Stepwise mutation of a minibinder against a Microcystis serine/threonine protein kinase

Target (possibly one domain of the kinase): MREQPIPSNQEEEWLANLVAEKIIQDWEMQDQPEHLKTIQERLLQSPNRTQLLTLYRQILHQEAIQIDNNPYLPELFLSGLVVKRHGKIDVHNRIYQTIFNNDWLERSLF

Starting 80-residue minibinder: PSEKELRRERLSYYVEGYLNGFLDGAMYTKGYSLPKKERSKYLDKILKMFEPIYDEIIKQDKELGKELRNSFKKNIDKLR

Predicted starting complex, target first:
Amino acid sequence: MREQPIPSNQEEEWLANLVAEKIIQDWEMQDQPEHLKTIQERLLQSPNRTQLLTLYRQILHQEAIQIDNNPYLPELFLSGLVVKRHGKIDVHNRIYQTIFNNDWLERSLF
Amino acid sequence: PSEKELRRERLSYYVEGYLNGFLDGAMYTKGYSLPKKERSKYLDKILKMFEPIYDEIIKQDKELGKELRNSFKKNIDKLR
């Protein structure tokens, strides 16, 4: 990968692999912006941790949720992890989605 | 348009998507609530975070990598 030309028509995959290698792989150990740690702490230190993580799992998997009456959705928005776009709730961006993924969720629920 | 020009356009599109999405998330999560001095330091950390990405792009296409880095720096400077 290093010093090799980008494979034809594979720019997205090449870039995703580069981001994973250079930014995501060691994000917890790097001197990174504190906002990722802030997001994690807002969720894991909440008295509603289980409910927040369960709701996030549904969003990550694009499952239907009740937006109007979900009591934990406001706290999840305040964490910064999710955003409302086009009437749907999504993970805020691709880097957050990759960091706060299913493996992270599984570790964090137990 | 040549294959090189198409590759530049595709790479630019994906890089800007990653960087601007992350920057937007960082601002809404914490950046907008920071005092000006702390926000500037916070944004510097974000700019530094992506330097390895630009370094690799520069190896492939020096002009594109520098252009994308400058564009991102301009976006960050607007938020200081």

Binder helix 1 ran from target E11 and L15, past H92–Y96, to H35 and I39. Helix 2 lay against target P33, I23, L18 and W14. All structures and binding effects described here were computed, not measured. Each step was compared with the baseline, the best design up to that point. Mutations always refer to the binder.

Step 1. With I46→L, the binder was predicted to bind the target more avidly. Both side chains packed from helix 2 against target loop residue P33, and binder F50 lost contact with target I95. The contacts did not explain the gain, although leucine generally suits a helix better than β-branched isoleucine. This variant became the baseline.

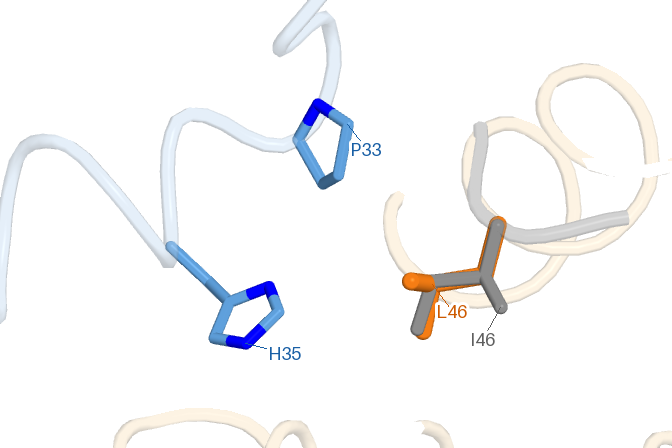
I46→L near target P33 and H35, with the old side chain gray, the new one orange and target residues blue. These views use one predicted model apiece and draw its polar contacts as dashes; the text follows the consensus of the predictions, so the two can differ.

Step 2. In the V15→M/D24→S variant, predicted recognition of the target was better. On helix 1, methionine kept valine's contact with target L15, while serine hydrogen-bonded to target H92, which aspartate had only grazed. Binder Y28 also met H92, and binder F50 regained target I95. A small hydroxyl may suit that histidine, but neither mutation was tested alone. Both were carried forward.

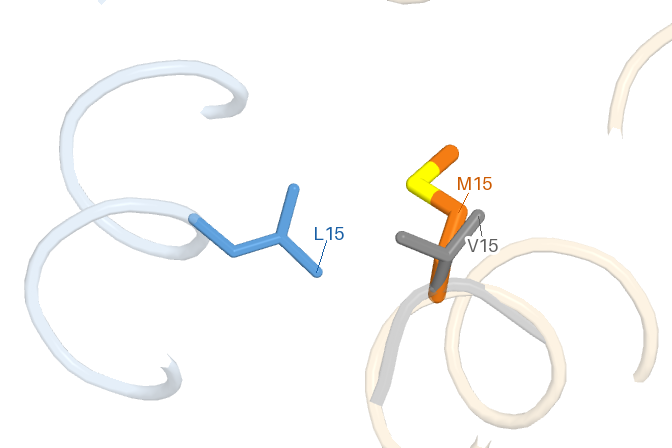
V15→M beside target L15.

Step 3. Variant Y14→Q gave a predicted affinity loss. Glutamine retained this helix 1 position's packing on target E12 and added a hydrogen bond to target R94. Elsewhere, binder A26 lost its backbone hydrogen bond to target Y96. The new polar contact apparently did not compensate for removing the broad aromatic ring, and Y14 was kept.

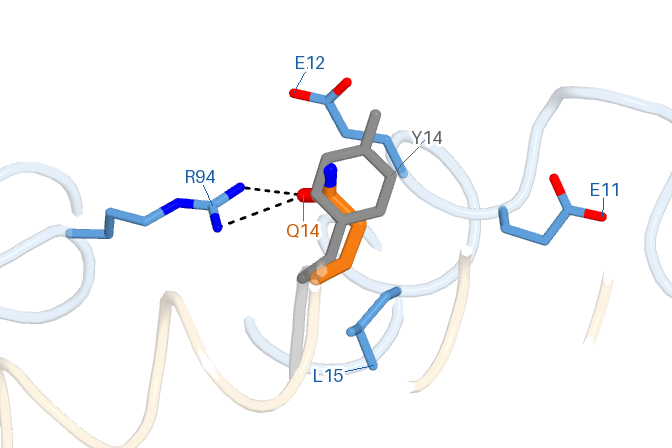
Y14→Q among target E11, E12, L15 and R94.

Step 4. The short version for A26→F was likely worse binding. Alanine, late in helix 1, had touched target H35 and made a backbone hydrogen bond to target Y96. Phenylalanine kept only the H35 contact, and binder Y42 lost its own packing on that histidine. The ring probably crowded a close-fitting region. The baseline stood.

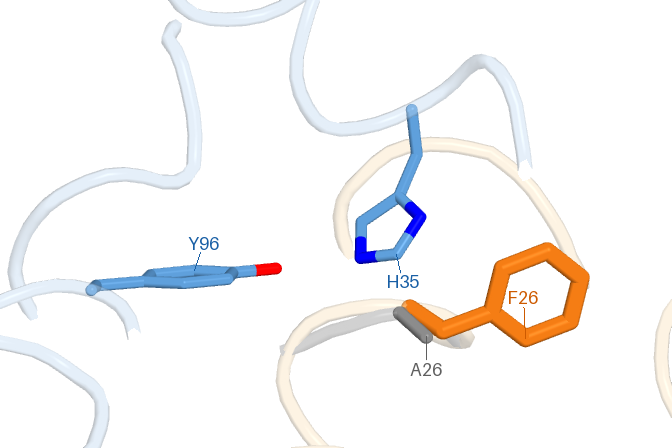
A26→F with target H35 and Y96.

Step 5. Introducing G21→S was expected to lower binding to the target. The backbone hydrogen bond from helix 1 to target N93 survived, and serine added packing there, but binder S24 and Y28 both lost target H92. Even a small side chain may have nudged the helix away from this loop. Glycine was retained.

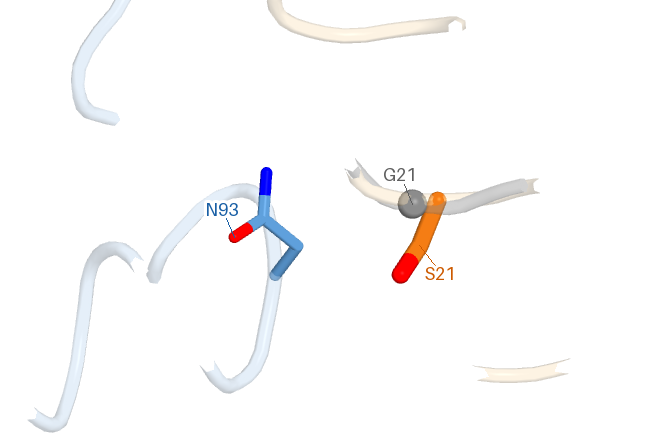
G21→S next to target N93.

Step 6. With F22→Q/T29→V, both on helix 1, the binder was predicted to bind much as before. Phenylalanine had packed on target H35, L36, I95 and Y96; glutamine touched I95 and hydrogen-bonded to H35. Valine, similar in shape to threonine, preserved its contacts with target H35, T38, I39 and R42 and added G80. Opposing effects could have cancelled, and neither mutation was adopted.

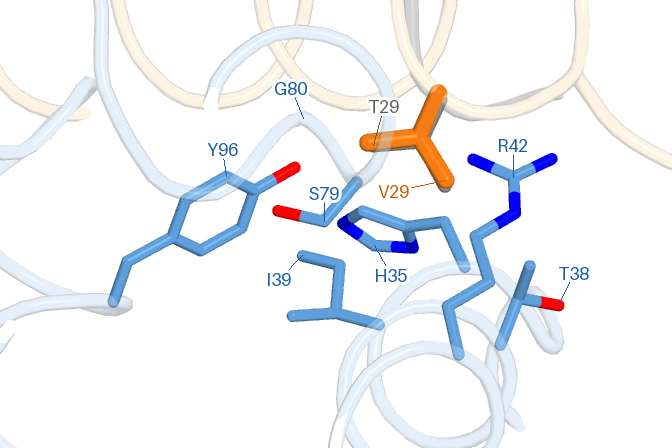
T29→V among target H35, T38, I39, R42 and G80.

Step 7. In the R10→I/K30→P variant, computed recognition was far poorer. Isoleucine still touched target E11 but lacked arginine's salt bridge to it and hydrogen bond to target N9. In the loop after helix 1, proline gave up lysine's hydrogen bond to the target P33 backbone and only brushed target H35. Lost polar contacts or a constrained loop could have been responsible. Both mutations were dropped.

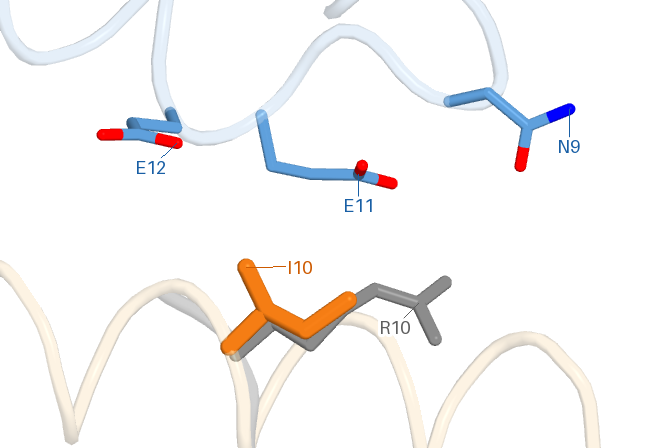
R10→I near target N9, E11 and E12.

Step 8. Variant R10→Y showed approximate parity in predicted affinity. Tyrosine packed on target S8 and E11, replacing the E11 salt bridge and N9 hydrogen bond. Its broad surface may have offset those losses in this background. The baseline kept arginine.

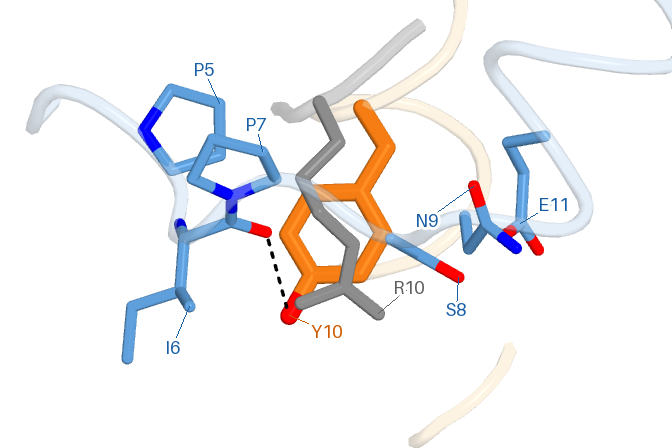
R10→Y with target S8, N9 and E11.

Step 9. For A26→Q, the short version was likely much worse binding. Glutamine hydrogen-bonded to target H35, but the backbone bond to target Y96 disappeared, as did the packing of binder Y42 on H35. Aromatic and polar replacements had now caused similar disruption, suggesting that size was the problem. Alanine stayed.

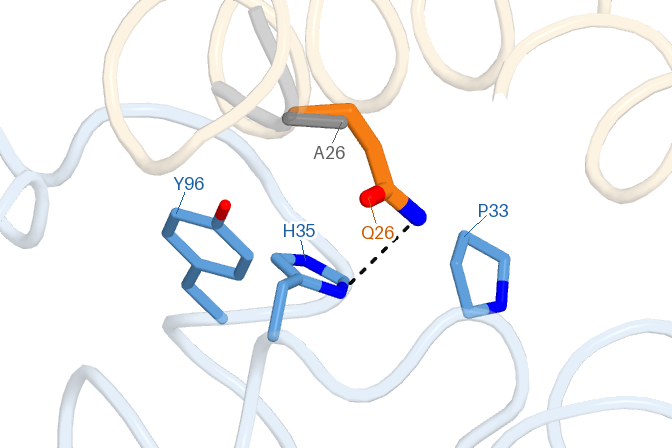
A26→Q with target P33, H35 and Y96.

Step 10. Introducing E56→R left predicted binding essentially intact. Arginine maintained this helix 2 position's packing on target L18, reached W14 and formed a salt bridge with E3. An ion pair with the target's N-terminal tail, probably exposed and mobile, may have been worth little. The mutation was not carried forward.

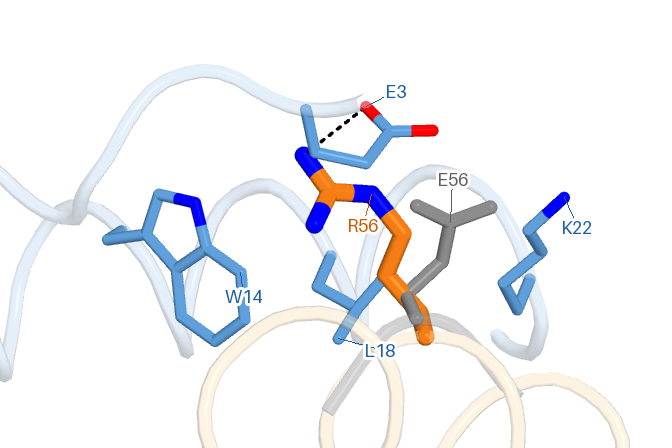
E56→R among target E3, W14, L18 and K22.

Step 11. With M49→G, the modelled binder bound the target more avidly. Methionine had packed from helix 2 on target I23 and P33, whereas glycine scarcely reached I23. Binder K30 shifted its hydrogen bond from the target backbone at P33 to that at E34. Removing bulk may have let the loop settle differently, though the contacts offered no clear explanation. This variant became the baseline.

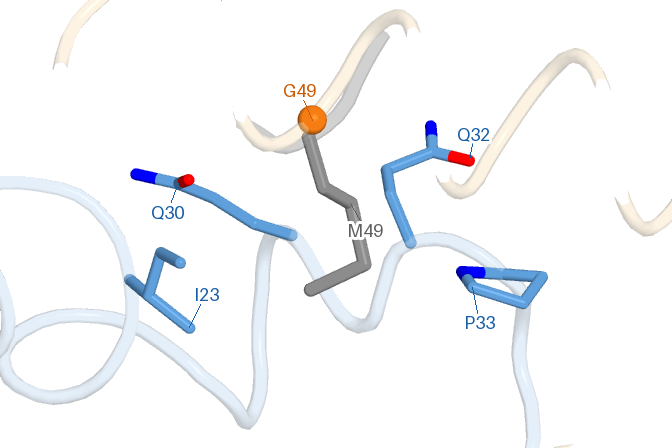
M49→G near target I23, Q32 and P33.

Step 12. In the G25→F variant, predicted recognition was far poorer. Glycine had brought the helix 1 backbone within hydrogen-bonding distance of target Y96. With phenylalanine, no reliable bound arrangement emerged, so new contacts could not be assigned. There was probably no room for the ring, and glycine was kept.

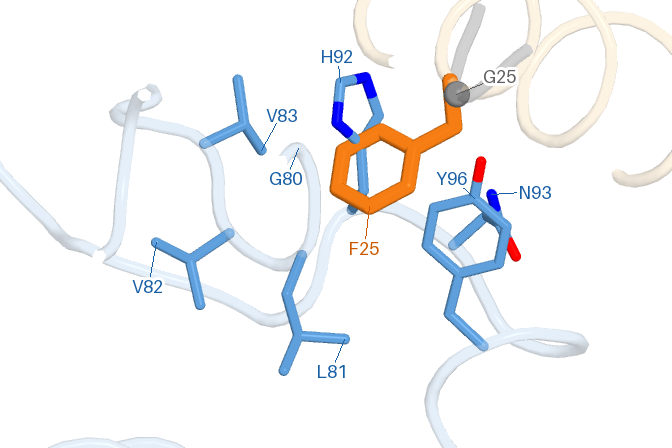
G25→F laid onto the earlier design's pose, with target G80, V82, H92, N93 and Y96.

Step 13. Variant R10→Y, now on the G49 baseline, gave a large predicted affinity loss. Tyrosine packed on target P7 and E11 without the salt bridge, and binder K30 lost its bond to the target E34 backbone. The same mutation had been neutral in step 8, so its effect seemed to depend on background; the contacts did not show why. Arginine remained.

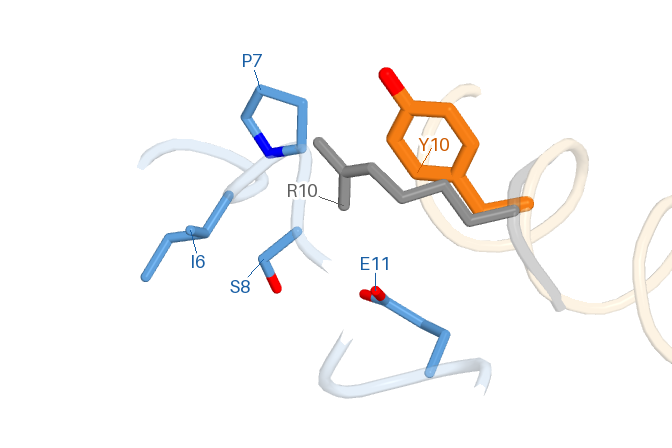
R10→Y with target I6, P7, S8 and E11.

Step 14. The short version for R7→D/Q60→V was likely worse binding. On helix 1, aspartate lost arginine's contact with target I6 and put a negative charge beside target E11, despite a backbone hydrogen bond to it. On helix 2, valine kept target W14 but lost P5 and I6. Either shorter side chain could have loosened the hold on the target's tail. Neither was kept.

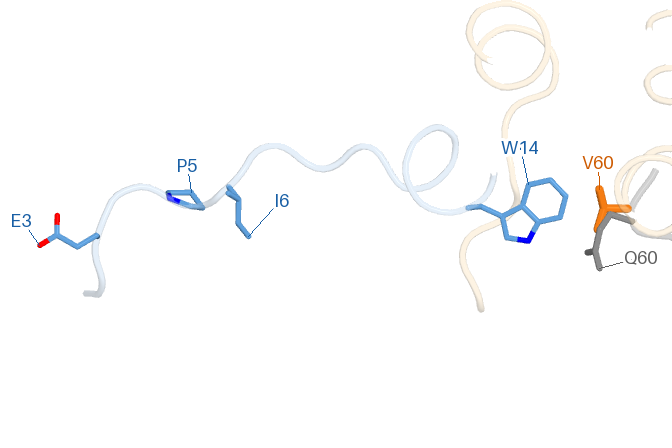
Q60→V with target P5, I6 and W14.

Step 15. Introducing L46→I was predicted to lower binding sharply. Leucine had packed on target P33, while the restored isoleucine made no consistent target contact. Together with step 1, this suggested that side-chain shape mattered here beyond hydrophobicity alone. Leucine was retained.

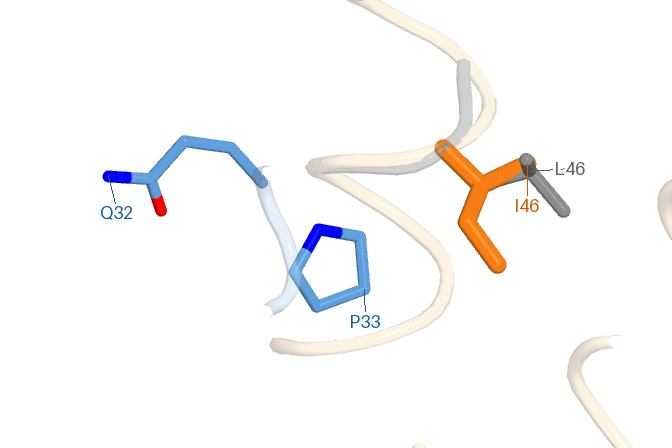
L46→I near target Q32 and P33.

Step 16. With F50→Y, the binder was expected to bind far less avidly. Both rings packed from helix 2 on target I23, so the contacts did not account for the loss. The added hydroxyl may have been costly to accommodate in nonpolar surroundings. The baseline was unchanged.

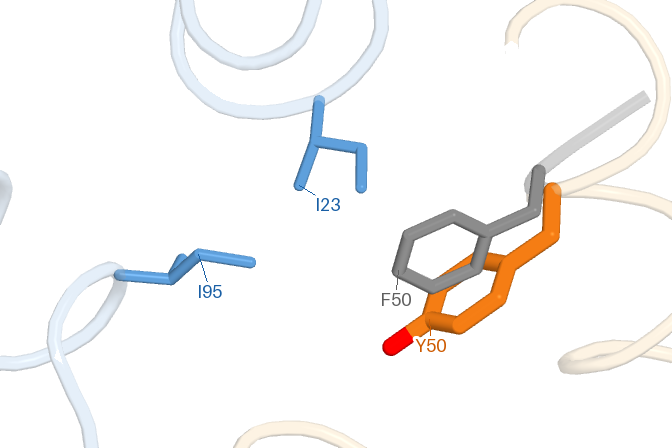
F50→Y with target I23 and I95.

Step 17. In the Y42→E/G49→M variant, modelled recognition was far poorer. On helix 2, tyrosine had packed on target P33 and H35. Glutamate touched P33 and E34 and hydrogen-bonded to H35 and the loop backbone, while methionine regained target I23 and P33. Step 11 had already disfavored methionine, and an acid beside E34 may have added a penalty, but their shares were unresolved. Both were discarded.

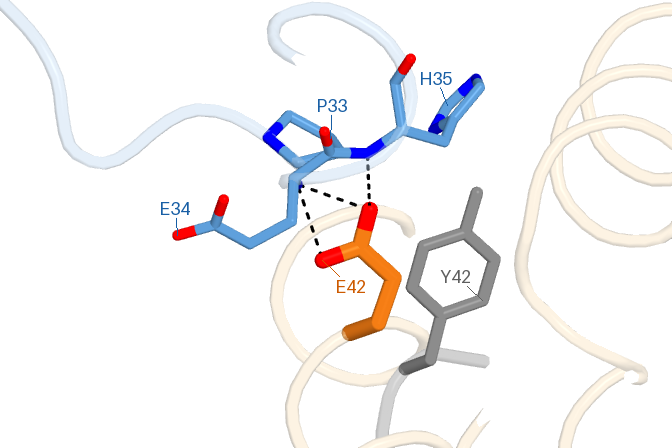
Y42→E with target P33, E34 and H35.

Step 18. Variant L11→F/K59→L gave a large predicted affinity loss. On helix 1, phenylalanine kept leucine's contacts with target E11, W14 and L15 and added I6, while binder R10 lost packing on E11. Neither residue at position 59, on helix 2, consistently touched the target. Crowding by the ring was plausible, but an effect of L59 on the fold could not be excluded. The baseline stood.

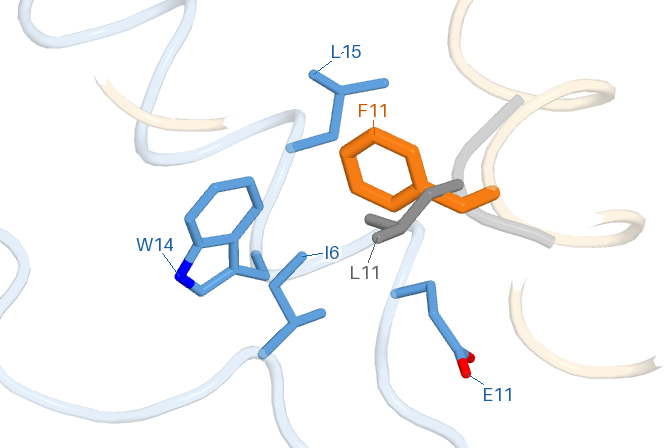
L11→F among target I6, E11, W14 and L15.

Step 19. For Y18→F, the short version was likely much worse binding. Phenylalanine, midway along helix 1, preserved packing on target A16, V19, R94 and I95 and added L15. No hydrogen bond had been seen for the hydroxyl, so local contacts did not explain the result. Farther away, binder Y42 and K45 lost target P33, hinting at a shifted pose. Tyrosine was kept.

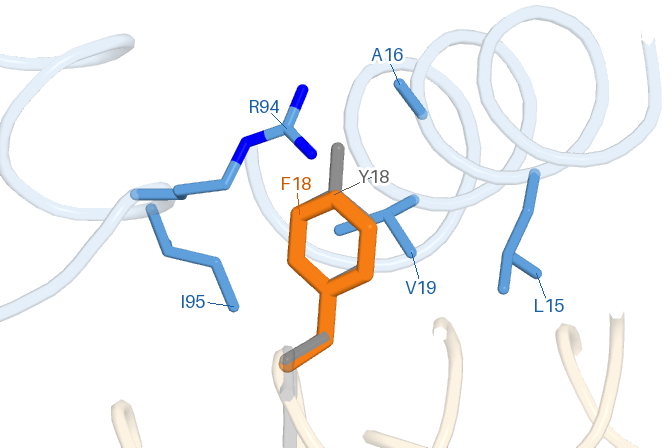
Y18→F with target L15, A16, V19, R94 and I95.

The best design overall came from step 11 and carried V15→M/D24→S/I46→L/M49→G. It was predicted to bind far better than the starting design, with a confidently modelled interface.

Final sequence: PSEKELRRERLSYYMEGYLNGFLSGAMYTKGYSLPKKERSKYLDKLLKGFEPIYDEIIKQDKELGKELRNSFKKNIDKLR

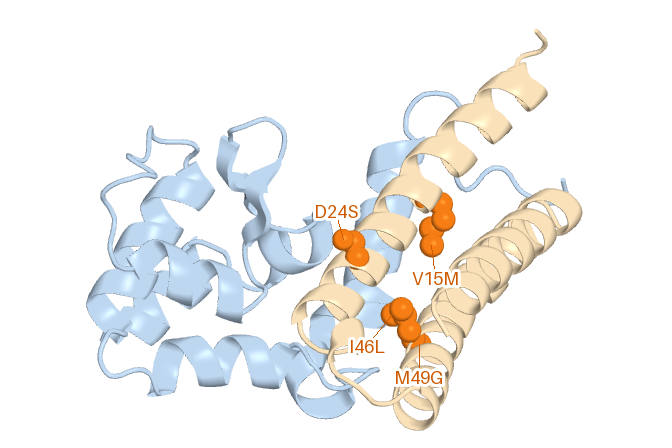
The final complex, with the target pale blue, the binder pale orange and side chains that differ from the start as orange spheres.

For this target, the predictions favored a binder whose helix 1 stayed small where its backbone approached target N93 and Y96: G21, G25 and A26. Around the target's nonpolar helical surface, they favored binder Y18 against V19 and I95, and binder F50 against I23; neither tolerated exchanging tyrosine and phenylalanine. Near target P33, they preferred binder L46 to isoleucine and G49 to methionine. Binder M15 and S24, facing target L15 and H92, were favored as a pair.

At the target's acidic N-terminal end, binder Y14 and a positive R10 were the safest predicted choices. Binder R7, L11, K30, Y42 and Q60 were best left in place, although they were altered only in double mutants, while positions 22 and 29 tolerated a joint change and position 56 a charge reversal. The predictions argued against added bulk at binder positions 21, 25 and 26, and against assuming that an extra hydrogen bond or salt bridge would improve binding.